# Mutating a minibinder against a carrier domain-containing protein

The target was a carrier domain-containing protein from Gammaproteobacteria.

Target sequence: MVNREIVMDYILSCLQDLVKNGVEIKPDSDLVNDLGLESIKVMDLLMMLEDRFDISIPINILLDVKTPAQLMETLLPWLENN

Starting binder: ERRRRRKEARRRRLRRLRRKMEKLSKETAERVFEALLKIMRYLRANGGGDDEDVADEALEVLLDEAENQ

Predicted structure:
Amino acid sequence: MVNREIVMDYILSCLQDLVKNGVEIKPDSDLVNDLGLESIKVMDLLMMLEDRFDISIPINILLDVKTPAQLMETLLPWLENN
Amino acid sequence: ERRRRRKEARRRRLRRLRRKMEKLSKETAERVFEALLKIMRYLRANGGGDDEDVADEALEVLLDEAENQ
Repeated sequence: MVNREIVMDYILSCLQDLVKNGVEIKPDSDLVNDLGLESIKVMDLLMMLEDRFDISIPINILLDVKTPAQLMETLLPWLENN
Repeated sequence: ERRRRRKEARRRRLRRLRRKMEKLSKETAERVFEALLKIMRYLRANGGGDDEDVADEALEVLLDEAENQ
């Protein structure tokens, strides 16, 4: 069963690979304004999550998602067991 | 099986779109993504559905336009 801790841990792990060194990553950090993610990196993040959890993530969720916490909350209802 | 095939098709499409974005300058790619989100926000406000294919199709059109100027 996928839970909040597993989802959040993976999101933060992906962000460590995508964000420049020395930038602090918190669940409430703004992906663009605080973490400096370019659009292509945001797309990479979504694709990494799709691969890890075997789901499809609509790009339009980005209208509501600015932080790792918001991303986790949005993904939880989408997660299904394989 | 059908569900898995749809997921794989979606992943292939996203990889193709990502490759198109990579060919653009950073500045152009950011403008494309910003335009996409404005379009999606407009559609939501005007009773548009949350159809994931619509966002993918819009992104592809915007990327194609950016490549052609």

All structures and outcomes here were computed; none was measured.

## The first helix and the target's Asp54 to Asn60 stretch

Mutant 1 changed binder Lys7 to Gln, Leu17 to Asn, Ala45 to Glu and Asp50 to Leu. Lys7 had salt-bridged target Asp54, while the others made little or no contact. Predicted binding was enhanced, and this became the parent for further mutants. Gln7 kept a hydrogen bond to the target's Asp54 backbone and lay against Ile55 and Ser56, while Leu50 met target Asn60. The added packing may have helped, though no mutation was isolated.

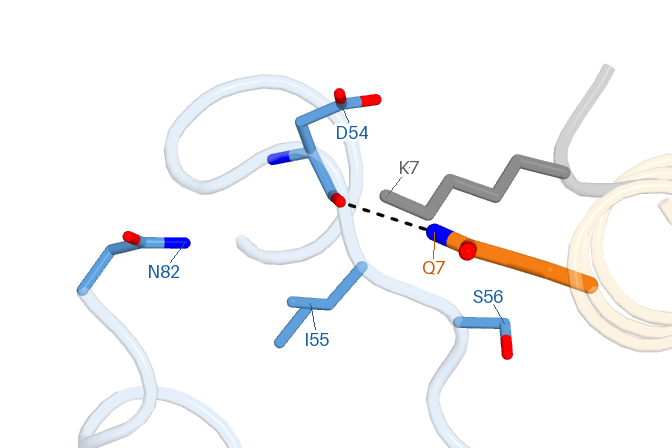
Binder Lys7 to Gln (old side chain gray, new orange), with target Asp54, Ile55, Ser56 and Asn82 in blue. Dashes in these pictures mark polar contacts in a single prediction; the discussion ignores those that don't recur across predictions.

Mutant 2 changed Arg10 to Glu and Leu14 to Phe. The arginine had touched target Ser56 and Pro58, the leucine Met47. It was expected to bind more weakly than the parent. Phe14 reached more of the target's hydrophobic surface, but Glu10 lost target Pro58. An acid on this acidic face, or crowding by the ring, could have been responsible.

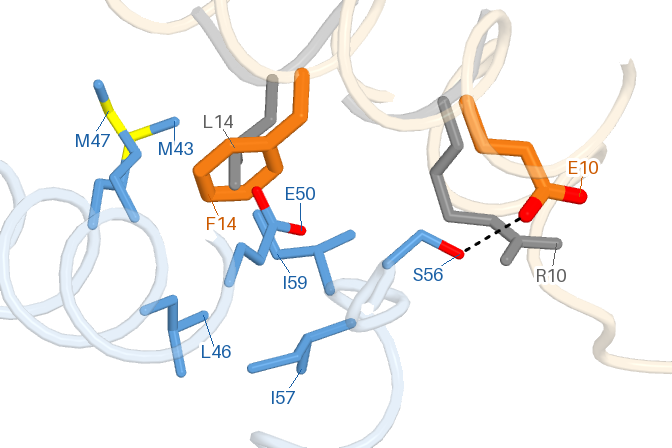
Leu14 to Phe and Arg10 to Glu, with target Met43, Leu46, Met47, Ser56 and Ile59.

Mutant 3 combined Glu30 to Asp, Asp56 to Asn and Glu60 to Ala. Glu30 had hydrogen-bonded to target Ser39 and Asp56 to the target's Ile59 backbone; Glu60 had no partner. Modelled binding was impaired. Asp30 kept its bonds, whereas Asn56 lost its own, a possible cost.

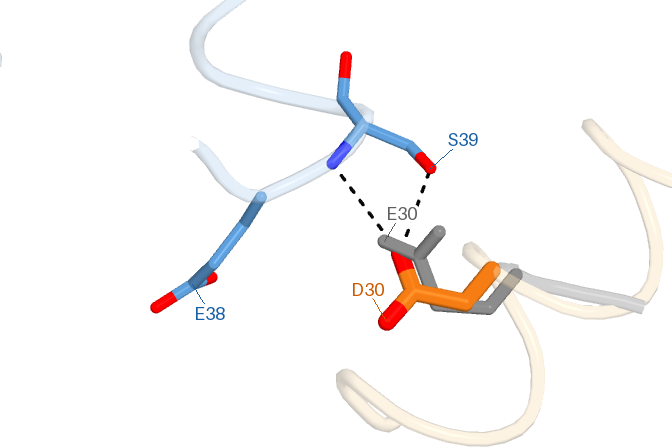
Glu30 to Asp, with target Glu38 and Ser39.

## The second helix and the target's Ser39 and Leu63 surfaces

Mutant 4 changed Arg15 to Ala, Leu37 to Ile and Met40 to Ser. Arg15 had engaged target Met47, Glu50 and Asp51, Leu37 had grazed target Leu62 and Leu63, and Met40 had covered target Asn60 and Leu63. A large predicted impairment followed. Ala15 formed no salt bridges, and Ser40 bonded to Asn60 but left Leu63, so lost charge pairing and burial probably both mattered.

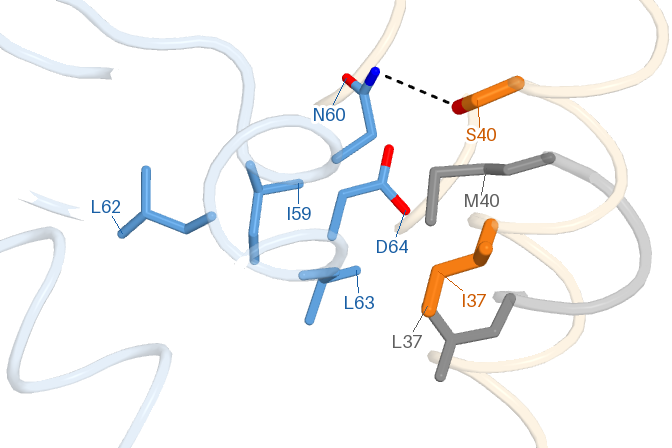
Met40 to Ser and Leu37 to Ile, with target Asn60, Leu62 and Leu63.

Mutant 5 paired Glu30 to Asp, at target Ser39, with Arg41 to Ala, at target Leu63. It was expected to bind about as tightly as the parent and was not kept. Asp30 held Ser39 and Ala41 only brushed Leu63, suggesting that this arginine was dispensable.

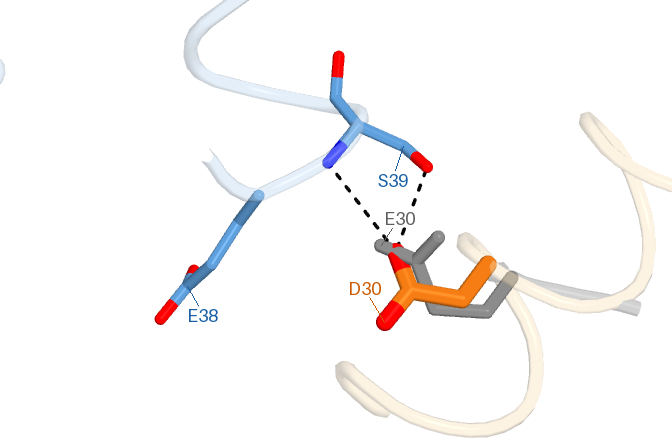
Glu30 to Asp, beside target Glu38 and Ser39.

Mutant 6 changed Phe33 to Val and Arg44 to His. The ring had rested on target Ser39, Met43, Ile59 and Leu62; the arginine had lain on target Leu63 and paired with Asp64. Computed binding was severely impaired. No reliable pose emerged, so the loss of these anchors was only a plausible cause.

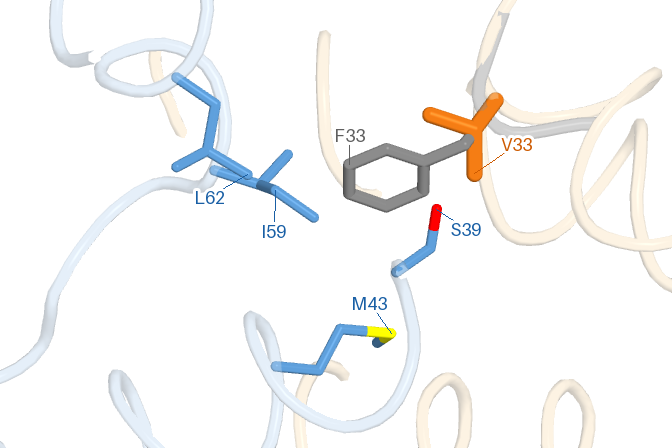
Phe33 to Val laid onto the parent's pose, with target Ser39, Met43, Ile59 and Leu62.

Mutant 7 changed Lys26 to Gly, Glu30 to Asp and Asp56 to Gln, whose target partners had been Glu38, Ser39 and Ile59, respectively. Predicted binding suffered. Asp30 again kept its bonds, but the Glu38 salt bridge and Ile59 backbone bond disappeared, and either loss may have contributed.

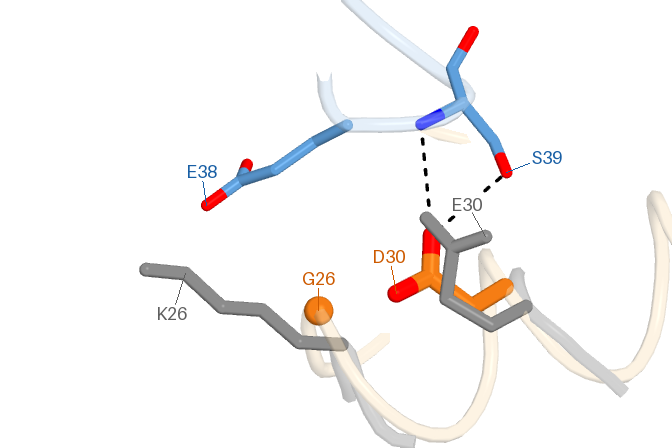
Glu30 to Asp and Lys26 to Gly, with target Glu38 and Ser39.

Mutant 8 combined Phe33 to Leu, Leu36 to Tyr, Arg44 to Ile and Asp51 to Phe. Phe33 and Leu36 had shared target Ile59, Arg44 had paired with target Asp64, and Asp51 had skimmed target Asn60. It was expected to bind far more weakly. Its placement was too uncertain to assign contacts; reshaping the hydrophobic center while removing a salt bridge may have spoiled the fit.

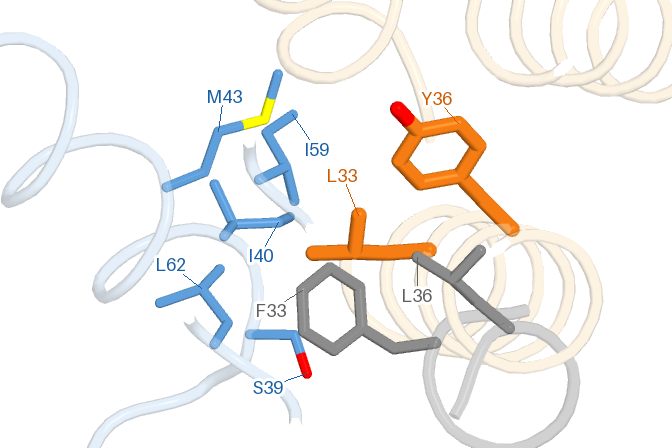
Phe33 to Leu and Leu36 to Tyr, with target Ser39, Ile40, Met43, Ile59 and Leu62.

Mutant 9 changed Arg18 to Gln and Lys26 to Phe, which had salt-bridged target Asp44 and Glu38, respectively. Modelled binding was impaired. Both new residues kept the packing, and Gln18 hydrogen-bonded to Asp44, suggesting that charge mattered at one or both sites.

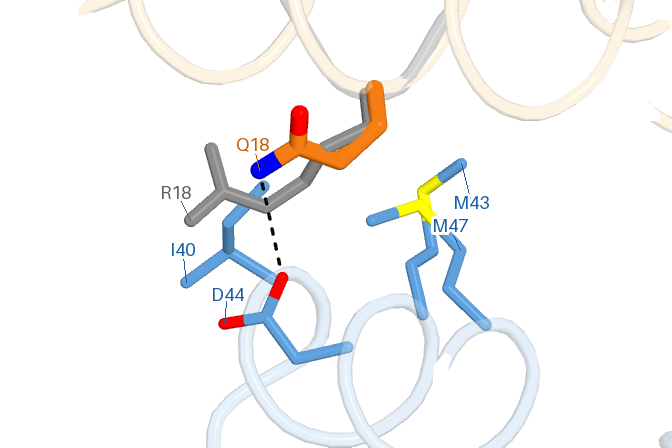
Arg18 to Gln, with target Ile40, Met43, Asp44 and Met47.

Mutant 10 changed Glu1 to Ser, Glu30 to Asp and Arg41 to Ala. Glu1 had no partner; the others had touched target Ser39 and Leu63. Predicted binding was enhanced, and all three mutations entered the parent. Asp30 held Ser39, and binder Phe33 traded target Ile59 for Val42. Only Ser1 distinguished this from mutant 5, yet it made no steady contact. Less negative charge may have suited the acidic target.

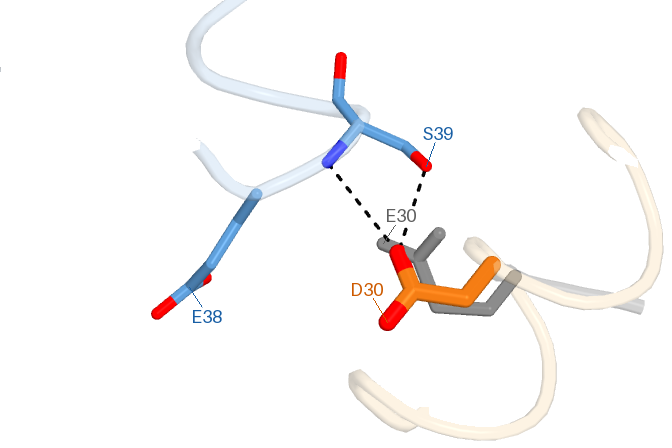
Glu30 to Asp, near target Glu38 and Ser39.

Mutant 11 combined Lys26 to Ser, Leu37 to Met, Gly49 to Lys and Glu52 to Ala. Gly49 had been free, and the others had touched target Glu38, Leu62 and Pro58, respectively. Expected binding matched the parent's, and the parent stayed. Ser26 nearly lost Glu38, but Met37 and Ala52 preserved their packing, which apparently sufficed.

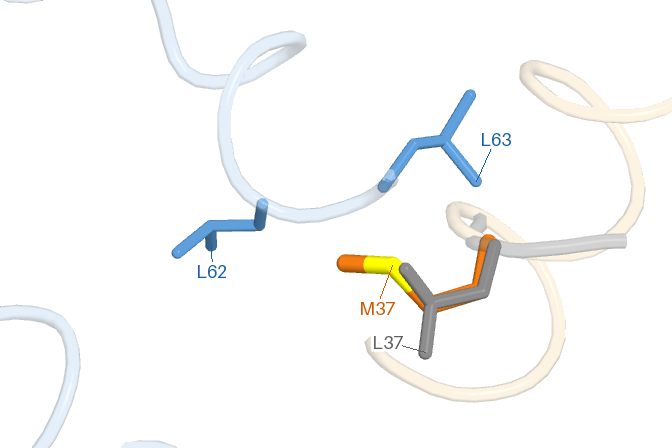
Leu37 to Met, with target Leu62 and Leu63.

## The target's acidic patch, hydrophobic center and rim

Mutant 12 changed Arg11 to Val and Leu37 to Asn. Arg11 had bridged target Asp51 and Asp54 and bonded to nearby backbone; Leu37 had touched target Leu62. Computed binding was greatly impaired. The pose shifted, with Val11 out of contact and Asn37 bonding to target Asp64. Losing the arginine's network was a likely contributor.

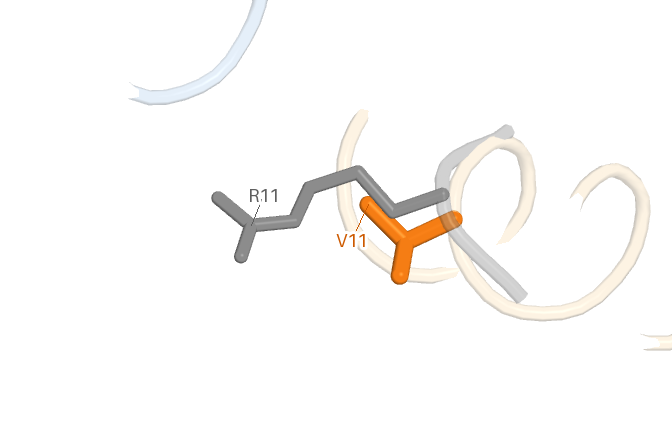
Arg11 to Val, with the parent laid onto the new pose.

Mutant 13 changed Glu8 to Leu and Glu67 to Ala, neither in steady contact with the target. The prediction was enhanced binding, and this became the parent. The new residues also lay clear, so direct contacts did not explain the gain. Removing two acids may have eased long-range repulsion.

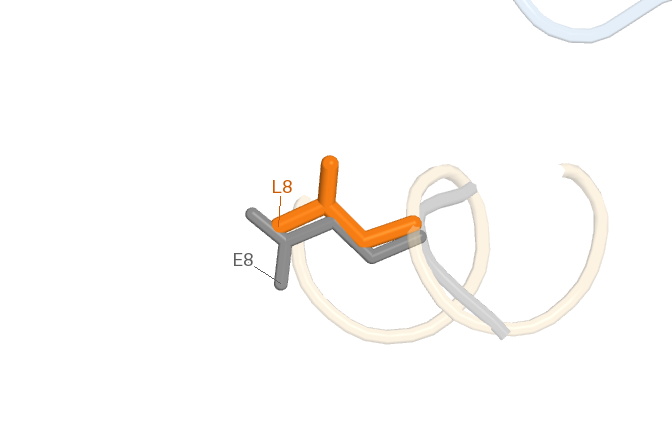
Glu8 to Leu, with no target residue close enough to draw.

Mutant 14 changed Arg11 to Thr, at target Asp51 and Asp54, and Phe33 to Ile, at target Ser39, Val42, Met43 and Leu62. It was expected to bind more weakly. Thr11 lost the salt bridges and Ile33 reached only Ser39; both were probably too short.

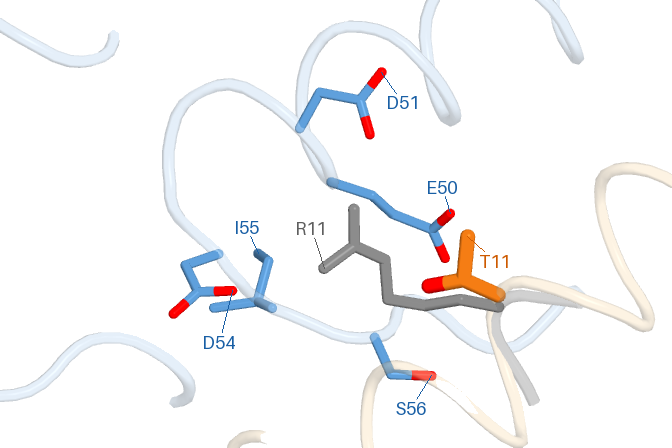
Arg11 to Thr, with target Glu50, Asp51, Asp54, Ile55 and Ser56.

Mutant 15 combined Met21 to Lys, Phe33 to Ile, Leu50 to Ile and Asp56 to Met. The first two had shared target Ser39 and Met43, and the last two had hydrogen-bonded to target Asn60 and Ile59. Modelled binding was heavily impaired. Lys21 paired with target Asp44, but Ile33 missed target Val42 and Leu62, and both hydrogen bonds vanished. The new salt bridge seemingly could not compensate.

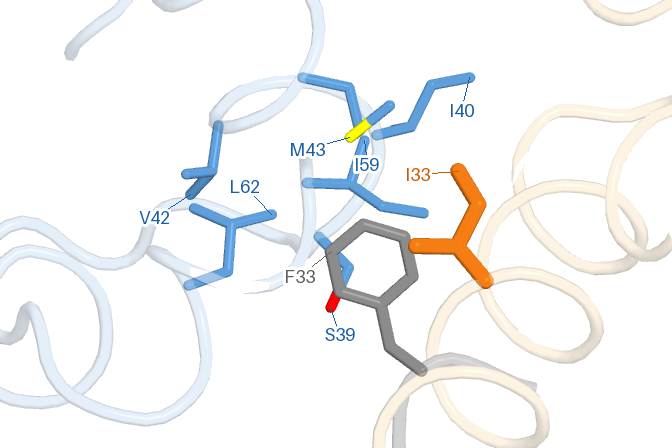
Phe33 to Ile, with target Ser39, Ile40, Val42, Met43, Ile59 and Leu62.

Mutant 16 changed binder Arg16 to Glu, Leu43 to Met and Asp56 to Asn. Only Asp56 had a target partner, Ile59. No net effect was predicted, and the parent stayed. Asn56 lay against Ile59 without the backbone bond, so that bond appeared nonessential here and may not have explained mutant 3 alone.

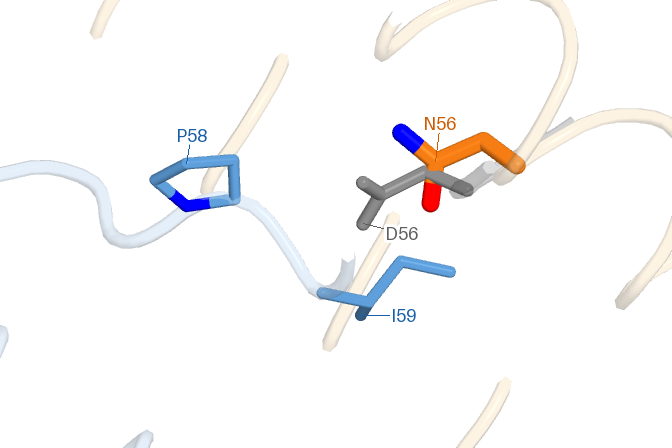
Asp56 to Asn, with target Pro58 and Ile59.

Mutant 17 changed Arg11 to Lys, at target Asp51 and Asp54, and Arg44 to Tyr, at target Leu63 and Asp64. It was expected to bind far more weakly. Lys11 kept the salt bridges but lost target Ile55 and Ser56, while Tyr44 disengaged. Arginine's reach or shape seemed important at one or both positions.

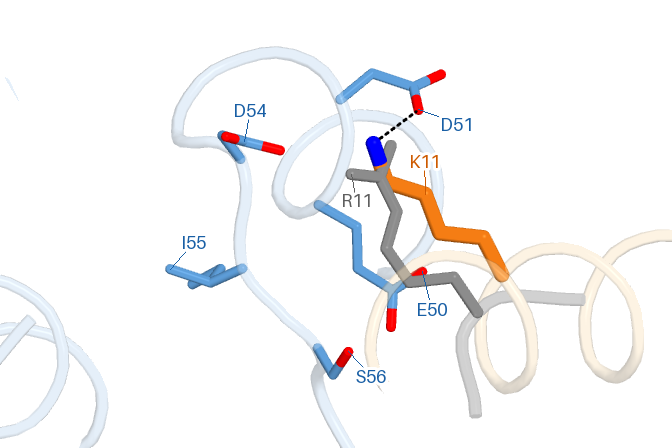
Arg11 to Lys, with target Glu50, Asp51, Asp54, Ile55 and Ser56.

Mutant 18 combined Arg11 to Asn, Lys26 to Arg and Asp30 to Pro, which had met the target's Asp51/Asp54 pair, Glu38 and Ser39, respectively. Computed binding was sharply impaired. Arg26 found target Asp44, but Asn11 kept only target Ser56, and Pro30 made no bonds to Ser39. These polar losses probably outweighed the gain.

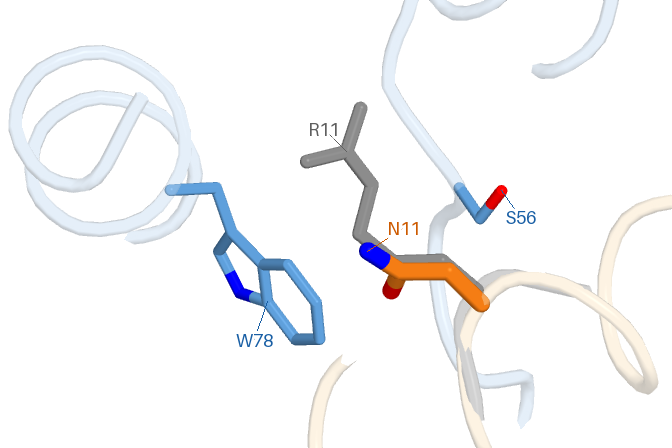
Arg11 to Asn, with the parent laid onto the new pose beside target Ser56 and Trp78.

Mutant 19 changed binder Tyr42 to Asp and Gly48 to Asp, neither in steady contact. Predicted binding was essentially unchanged, and neither mutation was kept. Both aspartates stayed off the target, suggesting that any cost of negative charge depended on its location.

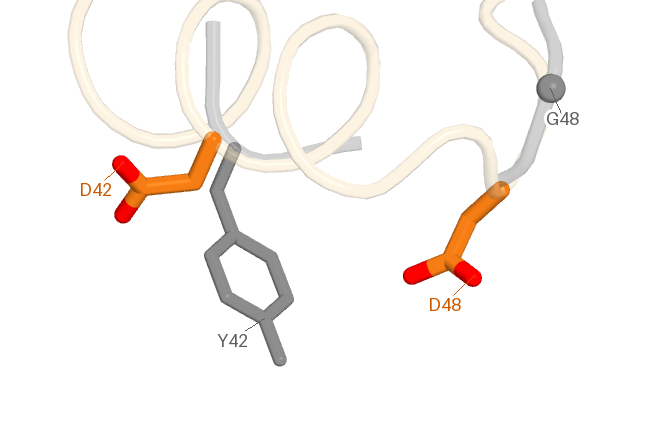
Tyr42 to Asp and Gly48 to Asp, with no target residue close enough to draw.

## The whole interface

The best design was mutant 13, predicted to bind far better than the start. It carried the mutations of mutants 1, 10 and 13.

Final binder: SRRRRRQLARRRRLRRNRRKMEKLSKETADRVFEALLKIMAYLRENGGGLDEDVADEALEVLLDEAANQ

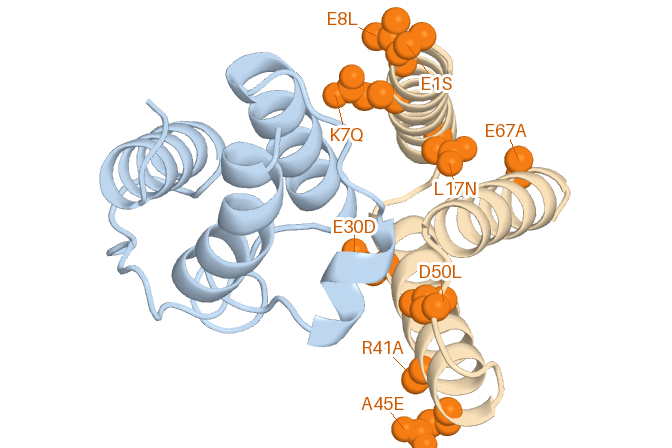
The final complex, target pale blue and binder pale orange, with side chains that differ from the start as orange spheres.

The predictions favored a hydrophobic center ringed by positive charge, although mutations came in groups and individual roles remained inferences. At the center, they favored an aromatic binder Phe33 against target Val42, Met43 and Leu62, supported by nonpolar Leu14, Met21, Leu36 and Met40. Around it, they favored binder arginines: Arg11 and Arg15 for the target's Glu50, Asp51 and Asp54 patch, Arg18 for target Asp44, and Arg44 for target Asp64. Either Asp or Glu at binder position 30 served target Ser39, while Leu50 and Asp56 met target Asn60 and Ile59.

The models also favored removing certain noncontacting binder acids, at position 1 and at 8 and 67 together. What they consistently disfavored were designs that shrank Phe33 or replaced Arg11 or Arg44.